# Variants of an antibody Fv against antibiotic biosynthesis monooxygenase

Target, antibiotic biosynthesis monooxygenase from Actinomycetes: MADNAEPLVLINLFSMPKEVVDRFIDGWENSTAAAKDAKGFRGTRLHRSLDPDAEFPVVNIARWDSVEEWQEAVGRYFSAPAKGDRGPVSAKPGLYTVVHVTPDPRESAVHG

Starting Fv, numbered sequentially along each chain: VH: QITLKESGPTLVKPTQTLTLTCTFSGFSLSDGYVILSWIRQPPGKALEWLASIFVSNFKRYNPSLKSRLTVTKDTSKNQVVLTMTNMDPVDTATYYCARQEKGAFFYWGQGTLVTVSS VL: DIQMTQSPSSLSTSVGDRVTITCRASQDIKKFLAWYQQKPGKAPKLLIYDASTLQSGVASRFSGSGSGTDFTFTISSLQPEDVATYFCQQVSVTNMTFGQGTKLEIK

In silico complex, binder last:
Amino acid sequence: MADNAEPLVLINLFSMPKEVVDRFIDGWENSTAAAKDAKGFRGTRLHRSLDPDAEFPVVNIARWDSVEEWQEAVGRYFSAPAKGDRGPVSAKPGLYTVVHVTPDPRESAVHG
Amino acid sequence: QITLKESGPTLVKPTQTLTLTCTFSGFSLSDGYVILSWIRQPPGKALEWLASIFVSNFKRYNPSLKSRLTVTKDTSKNQVVLTMTNMDPVDTATYYCARQEKGAFFYWGQGTLVTVSS
Amino acid sequence: DIQMTQSPSSLSTSVGDRVTITCRASQDIKKFLAWYQQKPGKAPKLLIYDASTLQSGVASRFSGSGSGTDFTFTISSLQPEDVATYFCQQVSVTNMTFGQGTKLEIK
């Protein structure tokens, strides 16, 4: 089984109108470019829902070394702008610890 | 139009608990990336950060005052509340509510002077 | 805990003069520094963030520079309305600290 000392997981749920989704995804790299310089940042994956009517059409999943480092990054890079620079997008971020891992059975079987 | 306004008692006796309310408009705490902070300034002295309330109700407190401070929010009322216990004359200051953006305090309330005196 | 030390503590000069105020951090804070103006009886007003980025609506005579531990705030040509206390802030959400301020007066 995997070591339970894994990094924290940030799951950020974005709600937005359907017509905004493509523009949001297209601008993602620019809007998050500074995040790679944040202490404790361990990478991120942006996900598009397969359901065109999803309540959260876009979800970001990132890894962070600590709550404190993530909070610092929020204050530096991600705090909400005063007005609709993000337009009709809202975010619901949450931090999680990993409490269980089921490994990919094919990955361990292939190479021992 | 973003506004913030502090309210609460202006005179408090030593040992009493201070409760201050920041009422704001032009934004909502339902966006998890909004950060509101309490900052105080004794007359003629430097500003001192007290507490912040973050995304998903995470909170941060000045370590030197942590045991005396509590910050809470009421999203439906657009309010953030600071509670500070065991007030002393050295706590006499103007108390500000401020909103952080890009690591700096872009929006400030007008402040409220709290005097701690027998 | 990051301590911020400003210099000078007060300054008296003439309209049109160039004003320079410095701020030193007790450890490397990269560019994460803000400058504020505060007039008597008023809340602080943000002038500069990220050491050198001028806030929207702030006059171009104000500027900032520096990184690491040594930072400079400049008013290129002092105006009567610039009489105020100026102070720096190291920018952290976990333990924010402010400089003690520089009182600027016109003689």

All structures and binding effects described here were computed, and none was measured.

1. The first step combined Q to S at heavy position 100 with S to R at light position 92, and was predicted to be harmful. Heavy Q100 in CDR-H3 had only grazed the target, while light S92 in CDR-L3 had hydrogen-bonded to target E72. Although arginine could in principle pair with glutamate, the variant could not be placed reliably. The starting design remained the incumbent.

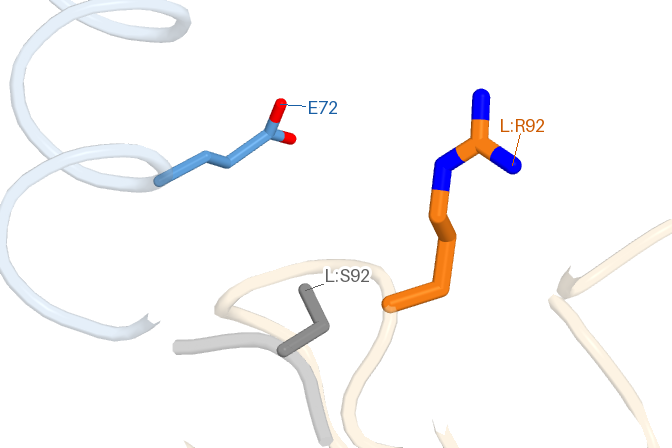
S to R at light position 92 beside target E72, with the old side chain gray, the new one orange and target residues blue. Throughout, dashed lines are the polar contacts of just the one model drawn; the discussion ignores those that don't recur across predictions.

2. G to P at heavy position 26 and R to W at heavy position 60 were together predicted to be harmless. In CDR-H2, tryptophan gave up the arginine's salt bridge to target E68 but still packed against and hydrogen-bonded to target Q71, suggesting that the charge pair was dispensable. The proline in CDR-H1 merely brushed target K83. Neither edit was kept.

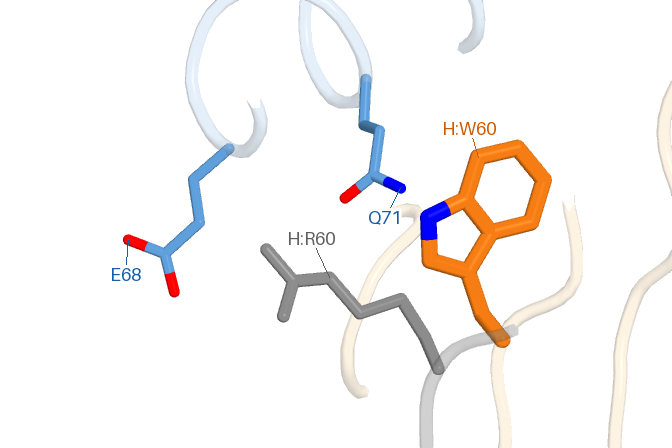
R to W at heavy position 60, with target E68 and Q71.

3. With S to R at light position 92 and V to L at light position 93, the Fv was predicted to bind more weakly. Both original residues had hydrogen-bonded to target E72, the valine through its backbone while lying against target Q71 and E72. Larger side chains may have crowded this helix, but the discarded variant gave no dependable structure to show it.

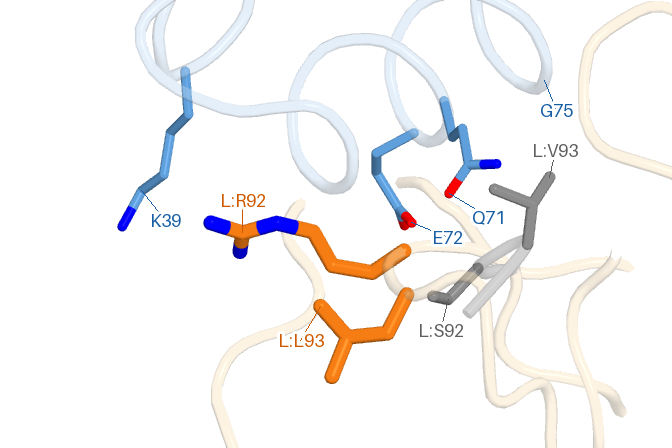
S to R and V to L at light positions 92 and 93, overlaid on the earlier pose near target Q71 and E72.

4. Pairing G to I at heavy position 26 with E to F at heavy position 101 was predicted to be tolerated. The isoleucine found no lasting contact. In CDR-H3, phenylalanine lost a hydrogen bond to the backbone of target A82 and covered target A80 as well as P81, apparently an even trade. The incumbent stayed.

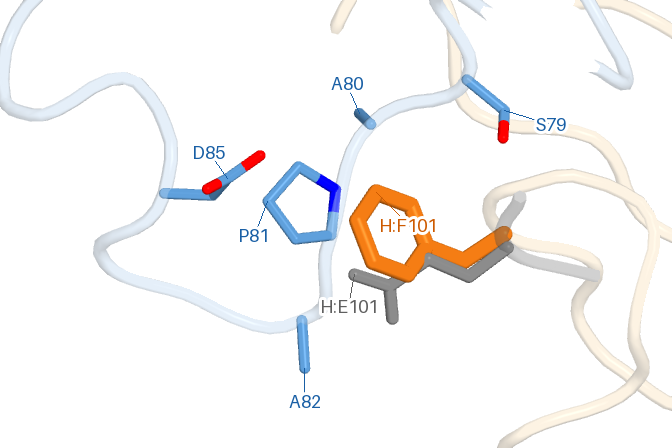
E to F at heavy position 101, near target A80, P81 and A82.

5. K to E at heavy position 102, with T to R at light position 94, was predicted to be severely damaging and was rejected. The lysine's backbone had hydrogen-bonded to target S79, and the threonine to target E72. Without a credible model of the complex, the charge reversal and the bulky arginine were both plausible causes.

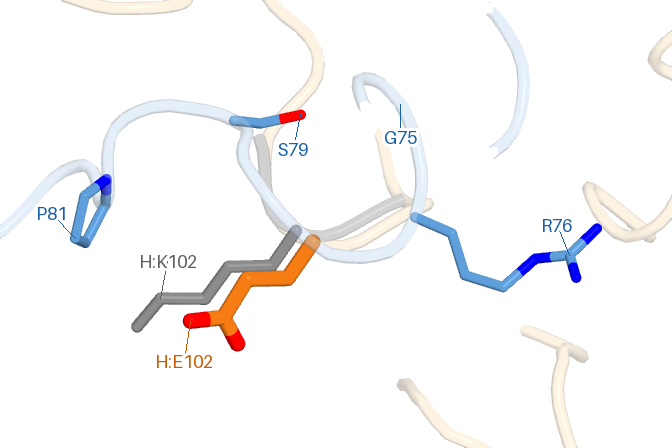
K to E at heavy position 102, near target R76 and S79.

6. A single edit, R to F at heavy position 99, was predicted to be neutral and was not retained. This CDR-H3 arginine had hydrogen-bonded to the backbone of target A80 and P81, whereas phenylalanine scarcely reached the loop. New contacts between heavy E101 and target S79 may have compensated.

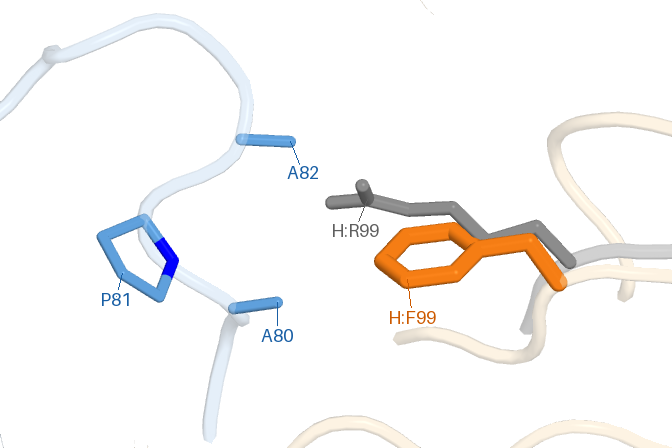
R to F at heavy position 99, with target A80, P81 and A82.

7. G to L at heavy position 32 and Y to A at heavy position 33 were jointly predicted to be harmless. These CDR-H1 edits removed hydrogen bonds to target N12, A80 and A91, along with part of the tyrosine's broad packing. Leucine, however, settled against target L10, W70 and P93, perhaps replacing the lost nonpolar contact. The incumbent was unchanged.

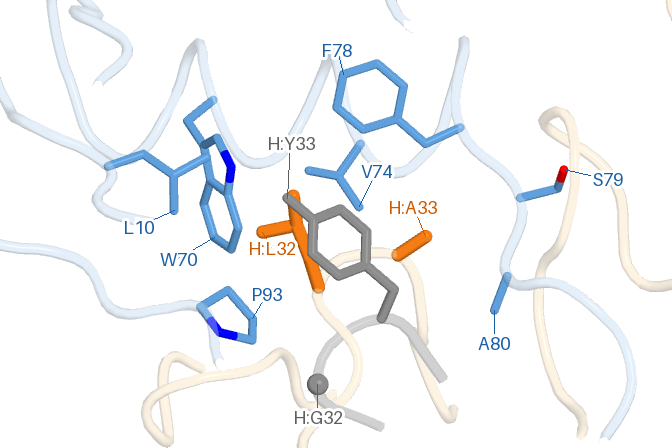
G to L and Y to A at heavy positions 32 and 33, near target W70, F78 and P93.

8. The combination of F to R at heavy position 58 and R to N at heavy position 60 was predicted to be damaging. Heavy F58 in CDR-H2 had rested on target V67, W70 and L95, a hydrophobic patch probably ill suited to a charge. Heavy R60, the partner of target E68 and Q71, was removed too, and no trustworthy pose emerged. Both edits were dropped.

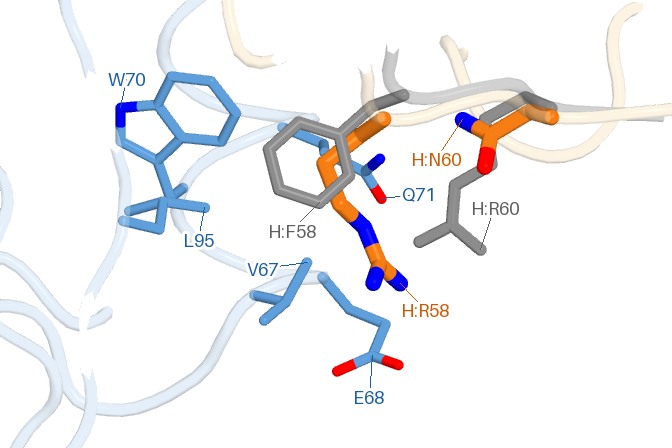
F to R and R to N at heavy positions 58 and 60, near target V67, E68, W70 and L95.

9. V to P at heavy position 55 and E to V at heavy position 101 were predicted to be advantageous, and both entered the incumbent. In CDR-H2, proline packed against target V74 and P93, where the old residue had made no stable contact. Heavy V101 stayed on target P81 but lacked the hydrogen bond to target A82. Added nonpolar contact was a plausible explanation, although neither edit was tested alone.

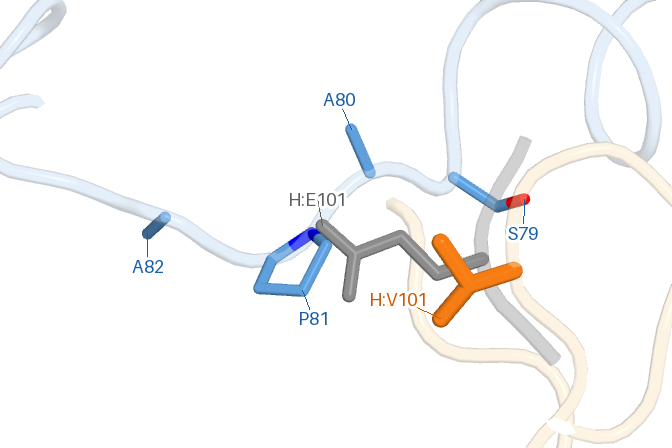
E to V at heavy position 101, beside target P81 and A82.

10. After F to K at heavy position 54 and S to T at heavy position 56, the Fv was predicted to bind far more weakly. The phenylalanine had leaned on target Q71, and the serine had skimmed target P93 to L95. Added charge or branching may have disturbed the fit of CDR-H2, but the binding mode was unresolved. The pair was set aside.

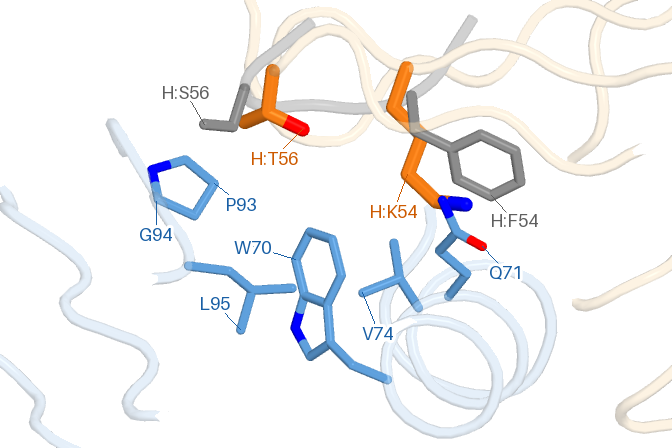
F to K and S to T at heavy positions 54 and 56, near target Q71, P93 and L95.

11. Q to I at heavy position 100 was predicted to be helpful and was carried forward. Glutamine had hardly touched target S79, whereas isoleucine hydrogen-bonded to it through the backbone and packed against target G75. Glycine leaves a helix surface exposed, and a branched nonpolar side chain probably covered that surface well.

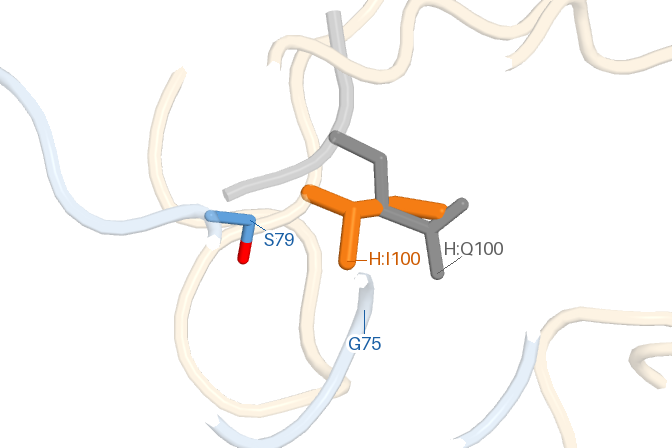
Q to I at heavy position 100, with target G75 and S79.

12. R to L at heavy position 60 was predicted to be harmful and was not adopted. Arginine had packed against target E68 and Q71 and hydrogen-bonded to the latter, which leucine only grazed. Heavy Y33 also lost contact with target P93. In this background the hold on target Q71, which tryptophan had preserved in step 2, may have mattered.

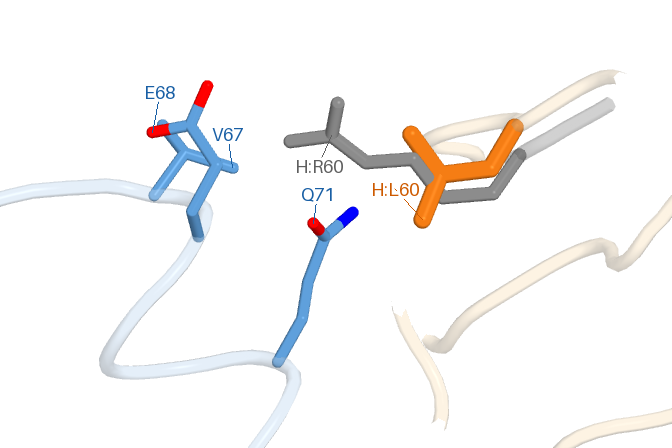
R to L at heavy position 60, near target V67, E68 and Q71.

13. This step joined V to N at heavy position 101 with T to V at light position 94, and was predicted to be tolerated. Asparagine lay against target A80 instead of P81. Light V94 lost the threonine's hydrogen bonds but kept its packing on target E68, Q71 and E72, so shape may have mattered more than the hydroxyl. The incumbent stood.

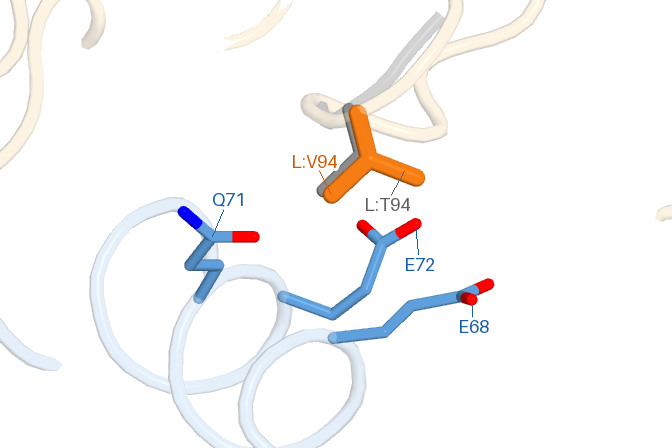
T to V at light position 94, with target E68, Q71 and E72.

14. F to L at heavy position 54, with S to G at heavy position 56, was predicted to make little difference. Leucine maintained the contact with target Q71, suggesting that an aromatic ring was unnecessary. Glycine forfeited a hydrogen bond to the backbone of target P93 without evident net cost. Neither edit was retained.

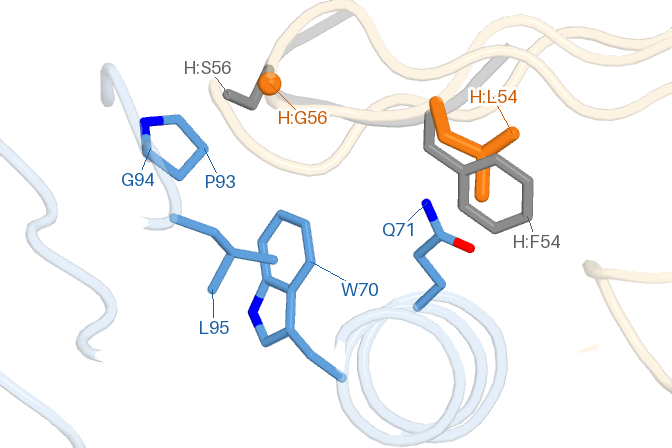
F to L and S to G at heavy positions 54 and 56, near target W70, Q71 and P93.

15. With Y to N at heavy position 33 and R to L at heavy position 60, the Fv was predicted to bind more tightly and became the incumbent. Tyrosine had hydrogen-bonded to target N12 and packed among target W70, V74, F78 and P93. Asparagine instead lay against target S79 and hydrogen-bonded to the backbone of target A80, while leucine rested on target Q71. Since the leucine alone had been unfavorable in step 12, the gain pointed to asparagine, whose small amide may have suited the target loop.

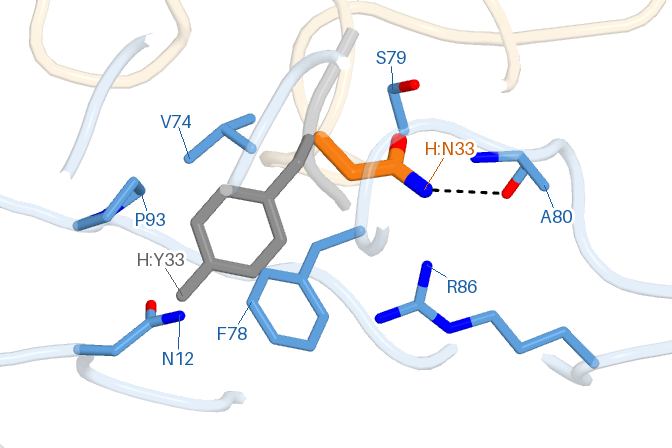
Y to N at heavy position 33, near target N12, F78, S79 and A80.

16. N to V at heavy position 33 and K to Q at heavy position 102 were predicted to be damaging and were discarded. Valine packed against target F78 and S79 but lost the hydrogen bond to target A80. Glutamine kept the backbone bond to target G75 and added one to target S79. Either the missing asparagine amide or the missing lysine charge could have been responsible.

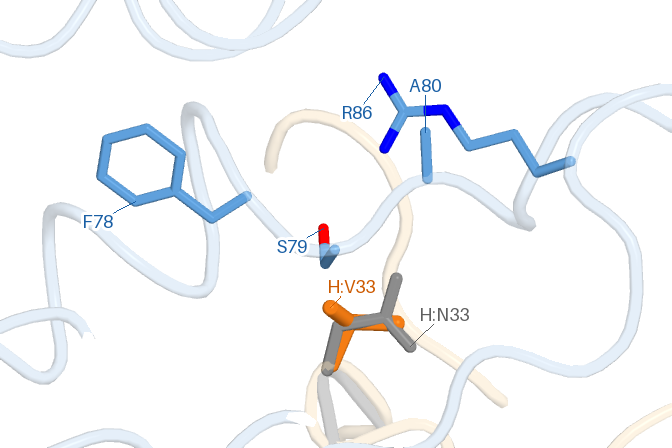
N to V at heavy position 33, with target F78, S79 and A80.

17. Combining S to N at heavy position 30 with N to Y at heavy position 33 was predicted to be harmful, so the incumbent remained. Heavy N30 preserved the backbone hydrogen bond to target A91. Tyrosine regained its former contacts in place of those with target S79 and A80, and heavy R99 lost its packing on target P81. This fitted a preference for heavy N33, although the other edit could have contributed.

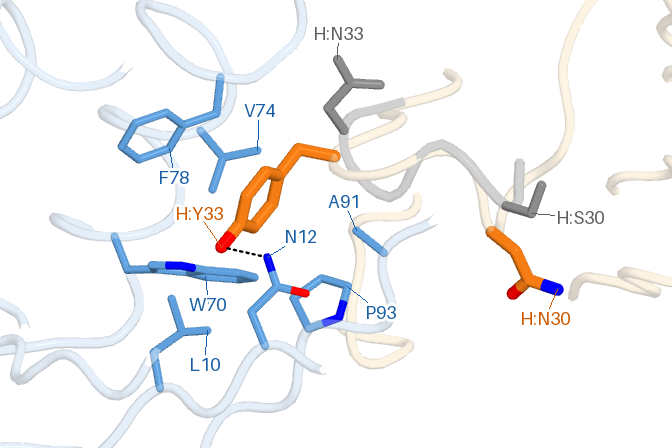
S to N and N to Y at heavy positions 30 and 33, near target N12, W70, F78 and A91.

18. L to S at heavy position 60 was predicted to be harmless but was not kept. Serine made only glancing contact with target Q71, and light V93 shifted its packing from target Q71 to G75. The leucine's contact therefore seemed to contribute little.

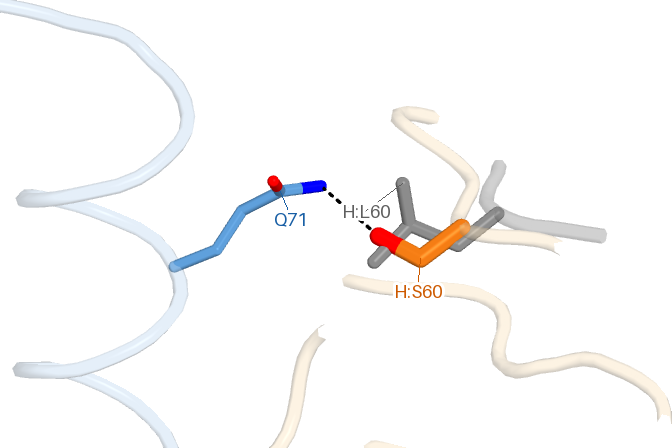
L to S at heavy position 60, beside target Q71.

The best design overall came from step 15 and differed from the start by heavy N33, P55, L60, I100 and V101. It was predicted to bind far more tightly than the starting Fv, with moderate confidence in the modelled interface.

Final sequence: VH: QITLKESGPTLVKPTQTLTLTCTFSGFSLSDGNVILSWIRQPPGKALEWLASIFPSNFKLYNPSLKSRLTVTKDTSKNQVVLTMTNMDPVDTATYYCARIVKGAFFYWGQGTLVTVSS VL: DIQMTQSPSSLSTSVGDRVTITCRASQDIKKFLAWYQQKPGKAPKLLIYDASTLQSGVASRFSGSGSGTDFTFTISSLQPEDVATYFCQQVSVTNMTFGQGTKLEIK

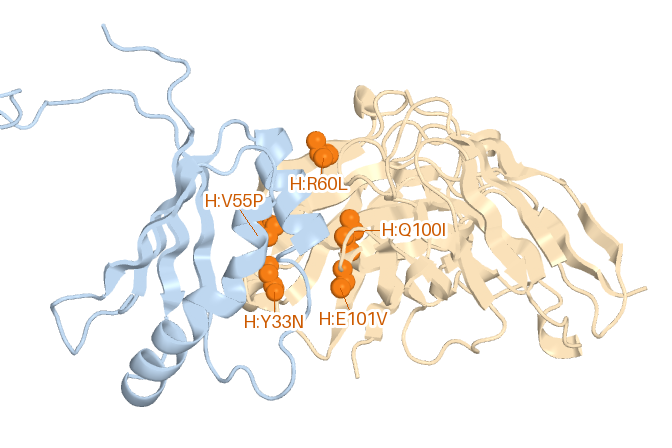
The whole final complex, with the target pale blue, the binder pale orange and side chains that differ from the start as orange spheres.

The predictions favored a binder that covered the target's helical surface from V67 to R76 with nonpolar side chains and hydrogen-bonded to the backbone of the following loop. The clearest preferences were for a branched hydrophobic residue at heavy position 100, over target G75, and a small amide at heavy position 33, beside target S79 and A80. Compact nonpolar residues at heavy positions 55 and 101 were favored as a pair, against target V74 and P81. Heavy F58 covered target V67 and L95, phenylalanine or leucine served at heavy position 54 against target Q71, and small residues at light positions 92 to 94 held target E72. The preference at heavy position 60 appeared to depend on context, and a salt bridge there was not required.

The predictions disfavored positive charge at heavy positions 54 and 58, arginine at light positions 92 and 94, and replacement of heavy K102, though each of these cautions rested on paired edits.